# Mutations in a minibinder against SixA

The target is the putative phosphohistidine phosphatase SixA from Catenulispora.

Target sequence: MRHTLILLRHAKSDWPEGIADHDRPLTARGRRDAPRTGVWLVEHHRVPDRAAVSTALRTQETYELAAEKFPASPEVLLKDELYAASAGEMLEVVRETPESVGTLMVVSHNPGTQLLALALADETRPELVAEVRAGYPTNTLTVLEFDGAWAALDPGAASIVAVESPRG

Starting binder sequence: RRRRRRRRFFAVLFEILKIAFNGGTEEQLDALQKKIQRADDLTDDQKELLTLYVHQAKKYLRRARRQ

Here is the predicted structure of the unmutated complex.
Amino acid sequence: MRHTLILLRHAKSDWPEGIADHDRPLTARGRRDAPRTGVWLVEHHRVPDRAAVSTALRTQETYELAAEKFPASPEVLLKDELYAASAGEMLEVVRETPESVGTLMVVSHNPGTQLLALALADETRPELVAEVRAGYPTNTLTVLEFDGAWAALDPGAASIVAVESPRG
Amino acid sequence: RRRRRRRRFFAVLFEILKIAFNGGTEEQLDALQKKIQRADDLTDDQKELLTLYVHQAKKYLRRARRQ
Repeated sequence: MRHTLILLRHAKSDWPEGIADHDRPLTARGRRDAPRTGVWLVEHHRVPDRAAVSTALRTQETYELAAEKFPASPEVLLKDELYAASAGEMLEVVRETPESVGTLMVVSHNPGTQLLALALADETRPELVAEVRAGYPTNTLTVLEFDGAWAALDPGAASIVAVESPRG
Repeated sequence: RRRRRRRRFFAVLFEILKIAFNGGTEEQLDALQKKIQRADDLTDDQKELLTLYVHQAKKYLRRARRQ
């Protein structure tokens, strides 16, 4: 079965004094950028069926602002395991996805998000792999496609088909 | 001065490792996280990477205490 994975690094976030990292909010720029991810996903027919979102405020705000653009609300799972997660920890969350889900979106943090995109990528689109390797700024999304079970997804098994860093 | 950001990054990383492997506490890691967040000589990407290391060090300390 063909599946789509969307990996999104949260939008630009503030560093206020006295606020725990988990609770850092988006900046005004981040709040302008995040809805552009939603627009891009709608325009490219990539609205997810399910979203797994780190519990951090900044990842939740990024998702919420992007999802305001979606025509229908996907199921959303808030996952503490995605907060400051390594690529391996993120892959474990991805592998738990029910096989009935066609398109999963994961909203998380760097470097785990960038590294997971690189770990999963095959050589079908080496120019896109090079783009991801070169940098993964805030609000960057990567669309990956693969044939097979979520539970069996391994490094090198997916193709990056789009990389975008929408700005508002 | 650009080299100072690299030196600051590694100094903080070594502090994280010291706390994790020399019998430190989660409270020390929390205090270090606050210093990371208010640093004006680290980039956002450097702060996020050090935050990952702080979080992973806290997991290590929790696991080590159970053993």

None of these binders has been made or assayed; all structures and outcomes are computed predictions.

## Mutant 1: L49H

L49H is predicted to improve binding over the starting design, and this mutant becomes the incumbent. In the binder's third helix, leucine and histidine both rest against target Pro111, while nearby binder Leu52 gains a contact with target Ala85. Histidine may suit the site by offering the proline a flat ring while being more polar than leucine.

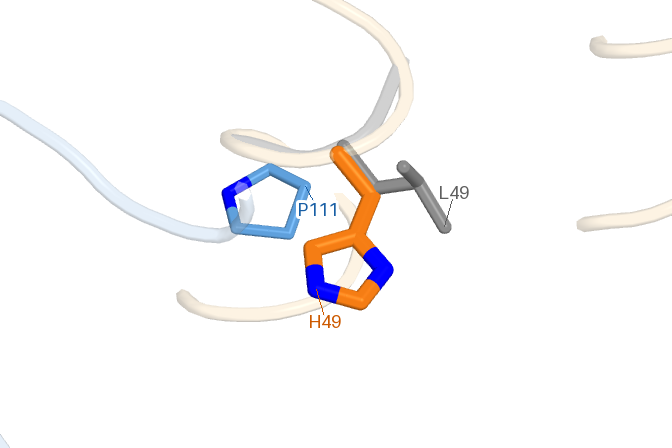
L49H beside target Pro111, with the old side chain in gray, the new one in orange and the target in blue. Here and below, any dashes link polar atoms that lie close in one sampled model; some don't hold up in repeat predictions, and the text doesn't count them.

## Mutant 2: E48N

With E48N, predicted affinity decreases sharply. In the incumbent, Glu48 of helix 3 forms salt bridges with target Arg9, Arg24 and Arg58 and a hydrogen bond with target His10. The shorter, uncharged asparagine manages only a hydrogen bond to Arg24, which suggests that this basic pocket needs a carboxylate with enough reach. Binder Gln37 also loses hold of target Asp21, and binder Asp44 loses its salt bridge to target Lys12.

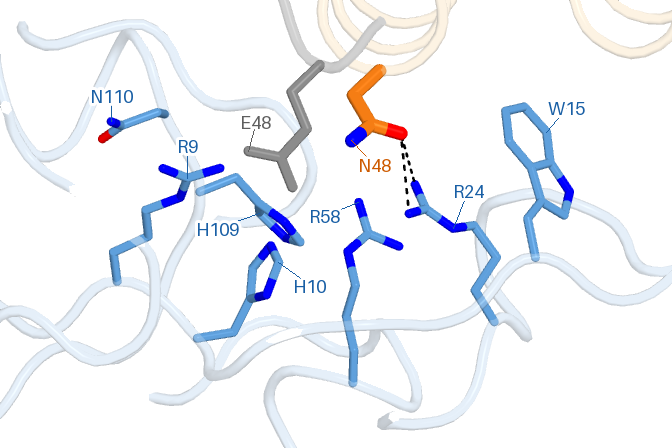
E48N among target residues including Arg9, His10, Arg24 and Arg58.

## Mutant 3: Q56K

The Q56K mutant underperforms the incumbent in silico. Binder Gln56, in helix 3, hydrogen-bonds to target Glu89 and the backbone of target Ala84. Lysine makes a salt bridge with Glu89 but gives up the backbone bond. Elsewhere, binder Thr51 meets target Asp21, and binder Leu52 leaves target Ala85. The new charge pair apparently does not repay what is lost.

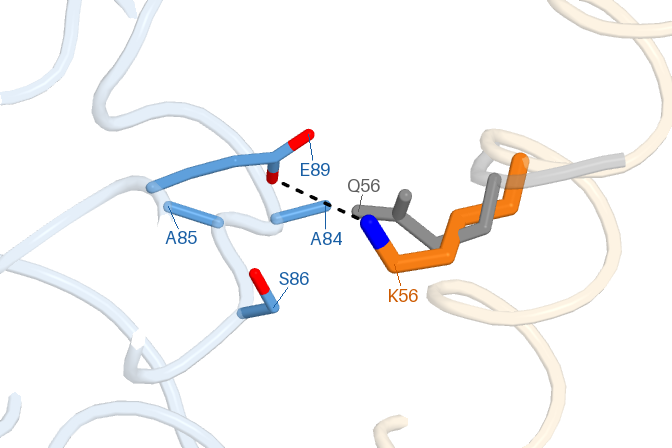
Q56K with target Ala84, Ala85, Ser86 and Glu89.

## Mutant 4: H55F

H55F is predicted to be deleterious. Binder His55, in helix 3, lies against target Tyr83 and Ala84. Phenylalanine keeps these contacts and also reaches target Asp21, whose backbone loses its hydrogen bond with binder Gln37. A wholly nonpolar ring may be a poor neighbour for that aspartate.

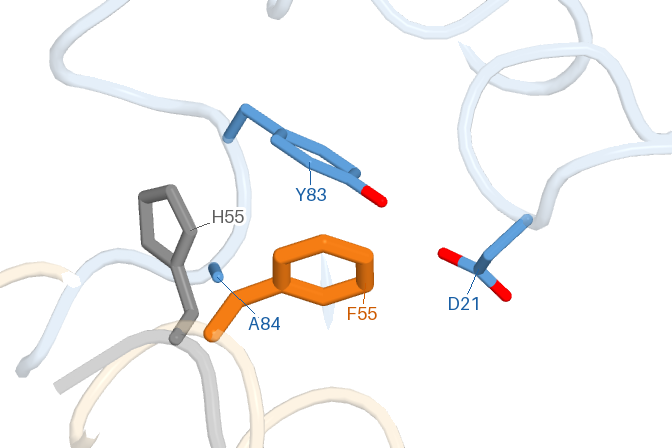
H55F with target Asp21, Tyr83 and Ala84.

## Mutant 5: D45I

D45I is predicted to impair binding severely. Near the start of helix 3, binder Asp45 forms a salt bridge with target Arg9. Isoleucine cannot pair with that charge, a likely reason for the result, although the mutant has no reliable modelled position from which to read new contacts.

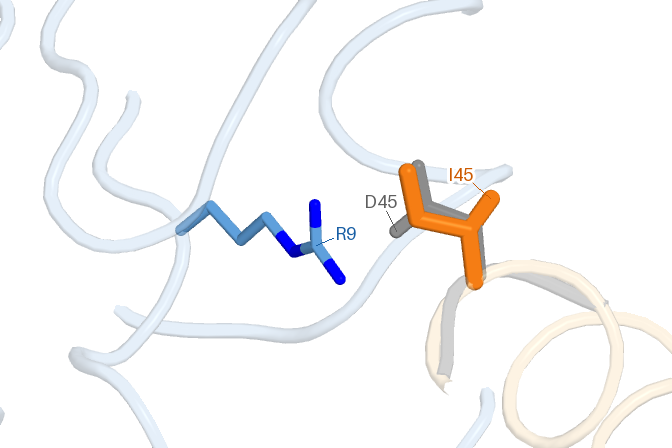
D45I superimposed on the incumbent's pose, beside target Arg9.

## Mutant 6: Q56R

Predicted affinity decreases with Q56R. Arginine retains glutamine's hydrogen bond to the backbone of target Ala84, touches target Ser86 and forms a salt bridge with target Glu89. However, binder Glu48 parts from target Arg24, and binder Leu52 from target Ala85. Since lysine and arginine both fall short, the backbone bond cannot be the whole explanation; a long cationic side chain may disturb the neighbouring fit.

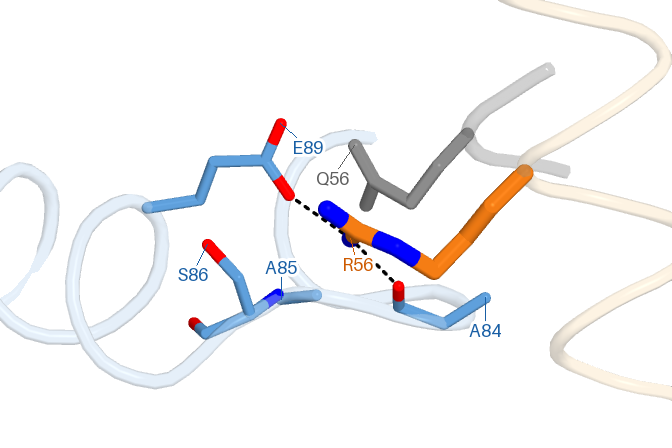
Q56R with target Ala84, Ala85, Ser86 and Glu89.

## Mutant 7: H55Y

H55Y is predicted to be neutral, so the incumbent keeps His55. Tyrosine sits against target Tyr83 and Ala84 as histidine does, and the salt bridge from binder Glu48 to target Arg24 disappears at no evident net cost. Tyrosine differs from phenylalanine only by a hydroxyl, which suggests that this position prefers a ring with a polar group.

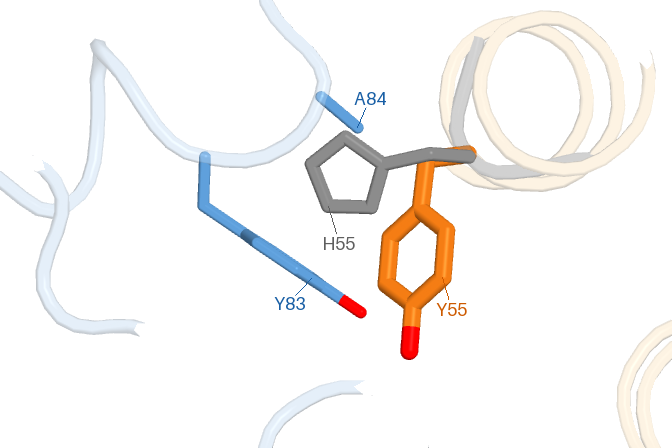
H55Y with target Tyr83 and Ala84.

## Mutant 8: Q37W

The Q37W mutation is predicted to be very harmful. From helix 2, binder Gln37 contacts target Trp15 and Asp21 and hydrogen-bonds to the backbone of target Ile19 and Asp21. Tryptophan spreads across Trp15, Ile19, Ala20 and Asp21 but makes neither bond. The exposed backbone here seems to need a polar partner more than broad coverage.

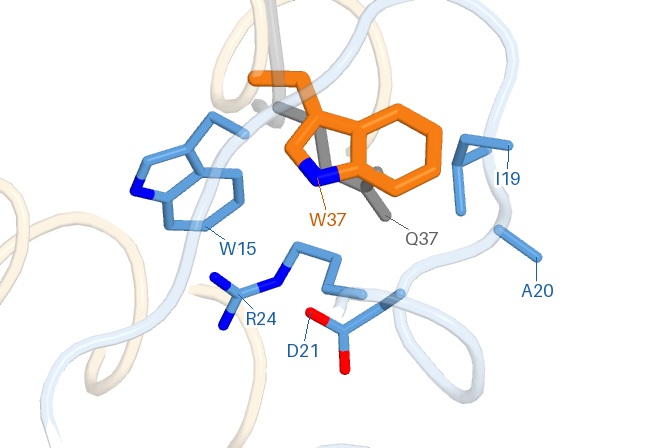
Q37W with target Trp15, Ile19, Ala20, Asp21 and Arg24.

## Mutant 9: E48A

In silico, E48A underperforms the incumbent by a wide margin. Alanine removes the carboxylate that engages target Arg9, His10, Arg24 and Arg58, and the binder can no longer be placed with confidence. Together with E48N, this points to binder Glu48 as an anchor.

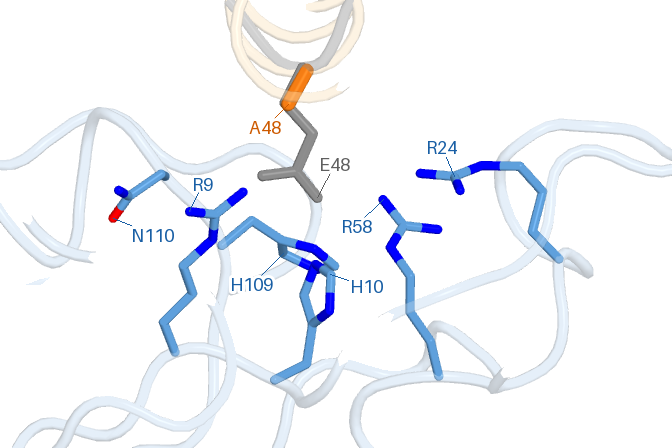
E48A superimposed on the incumbent's pose, with target residues including Arg9, His10, Arg24 and Arg58.

## Mutant 10: D45P

D45P is predicted to be strongly deleterious. Proline cannot replace aspartate's salt bridge to target Arg9, and how this mutant would sit on the target is uncertain. Proline may also strain the local backbone, but the similar result with isoleucine makes the missing charge the simpler explanation.

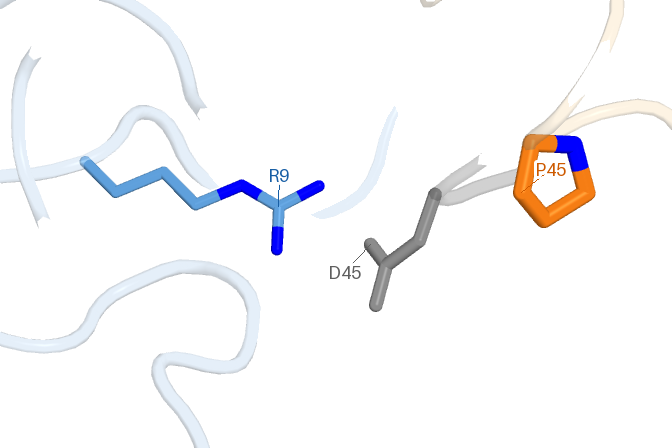
D45P beside target Arg9.

## Mutant 11: H55V

H55V is predicted to impair binding. Valine still touches target Tyr83 and Ala84, and binder Thr51 picks up target Asp21. However, binder Gln37 loses its contacts with Asp21, and binder Leu52 separates from target Ala85. Small, branched and nonpolar, valine fits the inference that position 55 is better served by a polar ring.

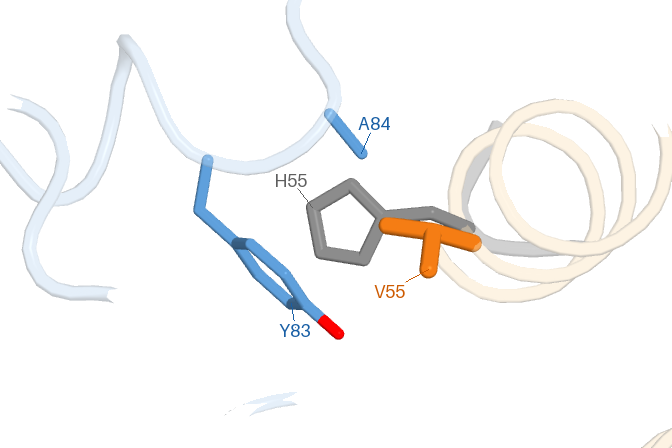
H55V with target Tyr83 and Ala84.

## Mutant 12: L52M

L52M is predicted to be beneficial, and it joins L49H in the new incumbent. Binder Leu52, in helix 3, contacts target Ala84, Ala85 and Pro111, whereas methionine retains only Pro111. Binder Glu48 also loses its salt bridge to target Arg24. The flexible methionine may settle more comfortably against the proline, but the contacts do not explain the gain.

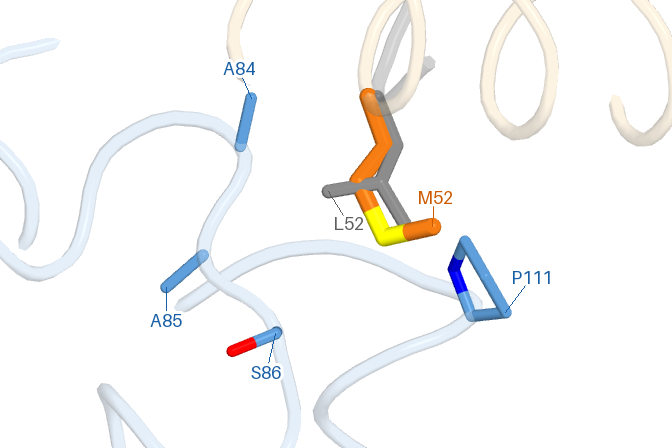
L52M with target Ala84, Ala85, Ser86 and Pro111.

## Mutant 13: T51I

T51I is predicted to be harmless but offers no advantage, and it is not carried forward. In the incumbent, Thr51 of helix 3 leans on target Asp21. Isoleucine keeps that contact and adds target Trp15, while binder Gln37 loses its hydrogen bond to the Asp21 backbone. The gain and the loss may roughly cancel.

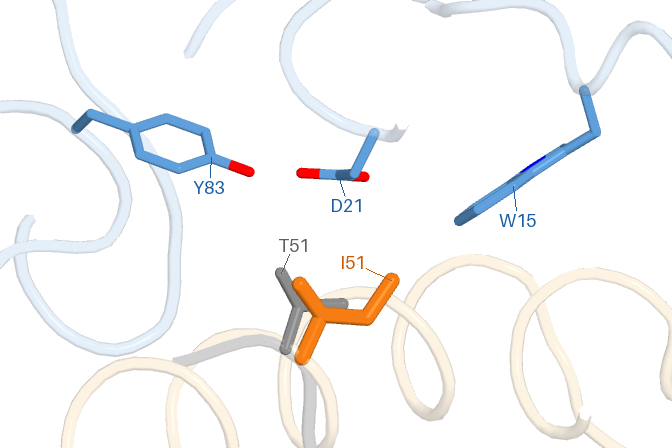
T51I with target Trp15, Asp21 and Tyr83.

## Mutant 14: Y53D

With Y53D, predicted affinity decreases greatly. Neither residue at this helix 3 position makes a lasting contact with the target, yet the binder shifts. Its Met52 gains target Ala84 and His109, while its Gln37 loses the backbone bonds to target Ile19 and Asp21 and no longer lies against Asp21. Tyrosine may support the binder's own fold in a way that a short, charged side chain cannot.

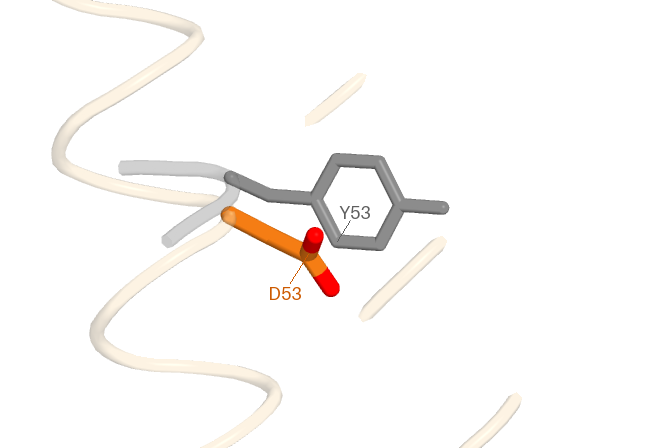
Y53D, with no target residue near enough to be drawn.

## Mutant 15: L61I

The L61I mutation is predicted to be neutral, and the incumbent stays as it is. Late in helix 3, neither leucine nor isoleucine consistently touches the target, and no contacts change elsewhere. Exchanging similar hydrophobic residues here appears to matter little.

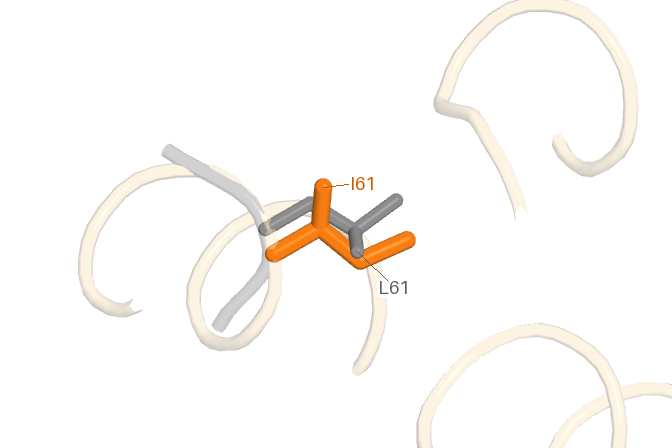
L61I, with no target residue near enough to be drawn.

## Mutant 16: E48I

E48I is predicted to be highly harmful. The incumbent's Glu48 pairs with target Arg9 and Arg58, hydrogen-bonds to target His10 and rests against target His109. With isoleucine, no dependable bound arrangement emerges. Hydrophobic bulk seems no better a substitute for the negative charge than asparagine or alanine.

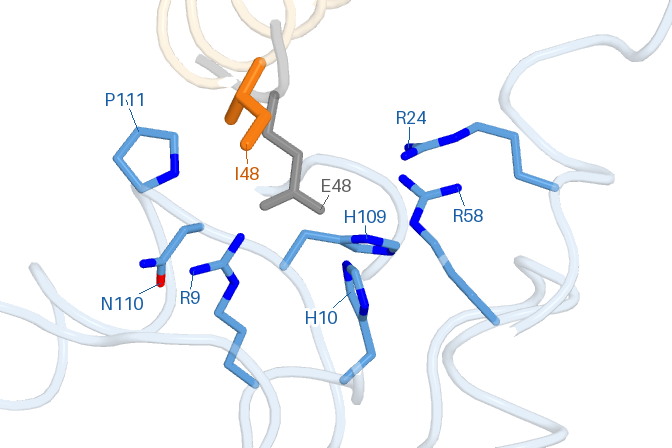
E48I superimposed on the incumbent's pose, with target residues including Arg9, His10, Arg58 and His109.

## The final design

The best design carries L49H and L52M. It far outperforms the starting binder in silico, and its interface is predicted with confidence.

Final binder sequence: RRRRRRRRFFAVLFEILKIAFNGGTEEQLDALQKKIQRADDLTDDQKEHLTMYVHQAKKYLRRARRQ

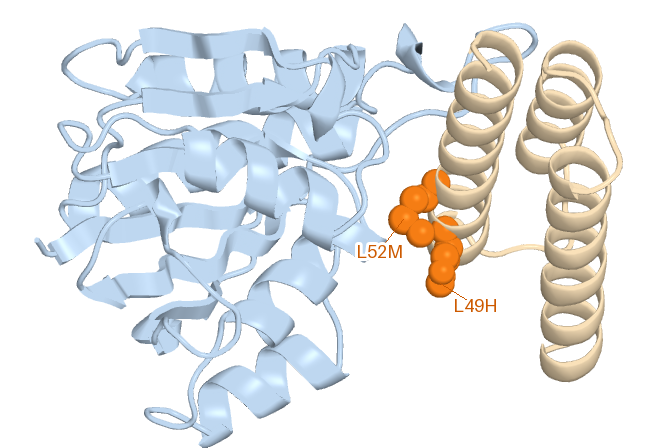
The whole final complex, with the target in pale blue, the binder in pale orange and the side chains from L49H and L52M as orange spheres.

## What this target wants from a binder

Above all, the predictions favor acidic side chains facing the target's basic pocket: binder Glu48 against target Arg9, His10 and Arg58, and binder Asp45 against Arg9. Every uncharged replacement tried at either position carries a large predicted cost. The salt bridge to target Arg24, by contrast, appears dispensable.

Around this anchor, the predictions favor glutamine at binder position 37, bonding to the backbone of target Ile19 and Asp21, and at position 56, bonding to target Glu89 and the Ala84 backbone. Against target Pro111, binder His49 and Met52 are each preferred to leucine. Binder position 55 does best with a polar ring, histidine or tyrosine, beside target Tyr83 and Ala84, while position 51 accepts threonine or isoleucine. The modelled interface also includes binder Asp44 with target Lys12 and Trp15, binder Lys47 with Trp15, and binder Lys59 with target Glu89, although no mutant tests their importance.

The binder changes to avoid, according to the predictions, are removing the charge at 45 or 48, tryptophan at 37, lysine or arginine at 56, phenylalanine or valine at 55, and aspartate in place of Tyr53, even though that residue has no steady contact with the target.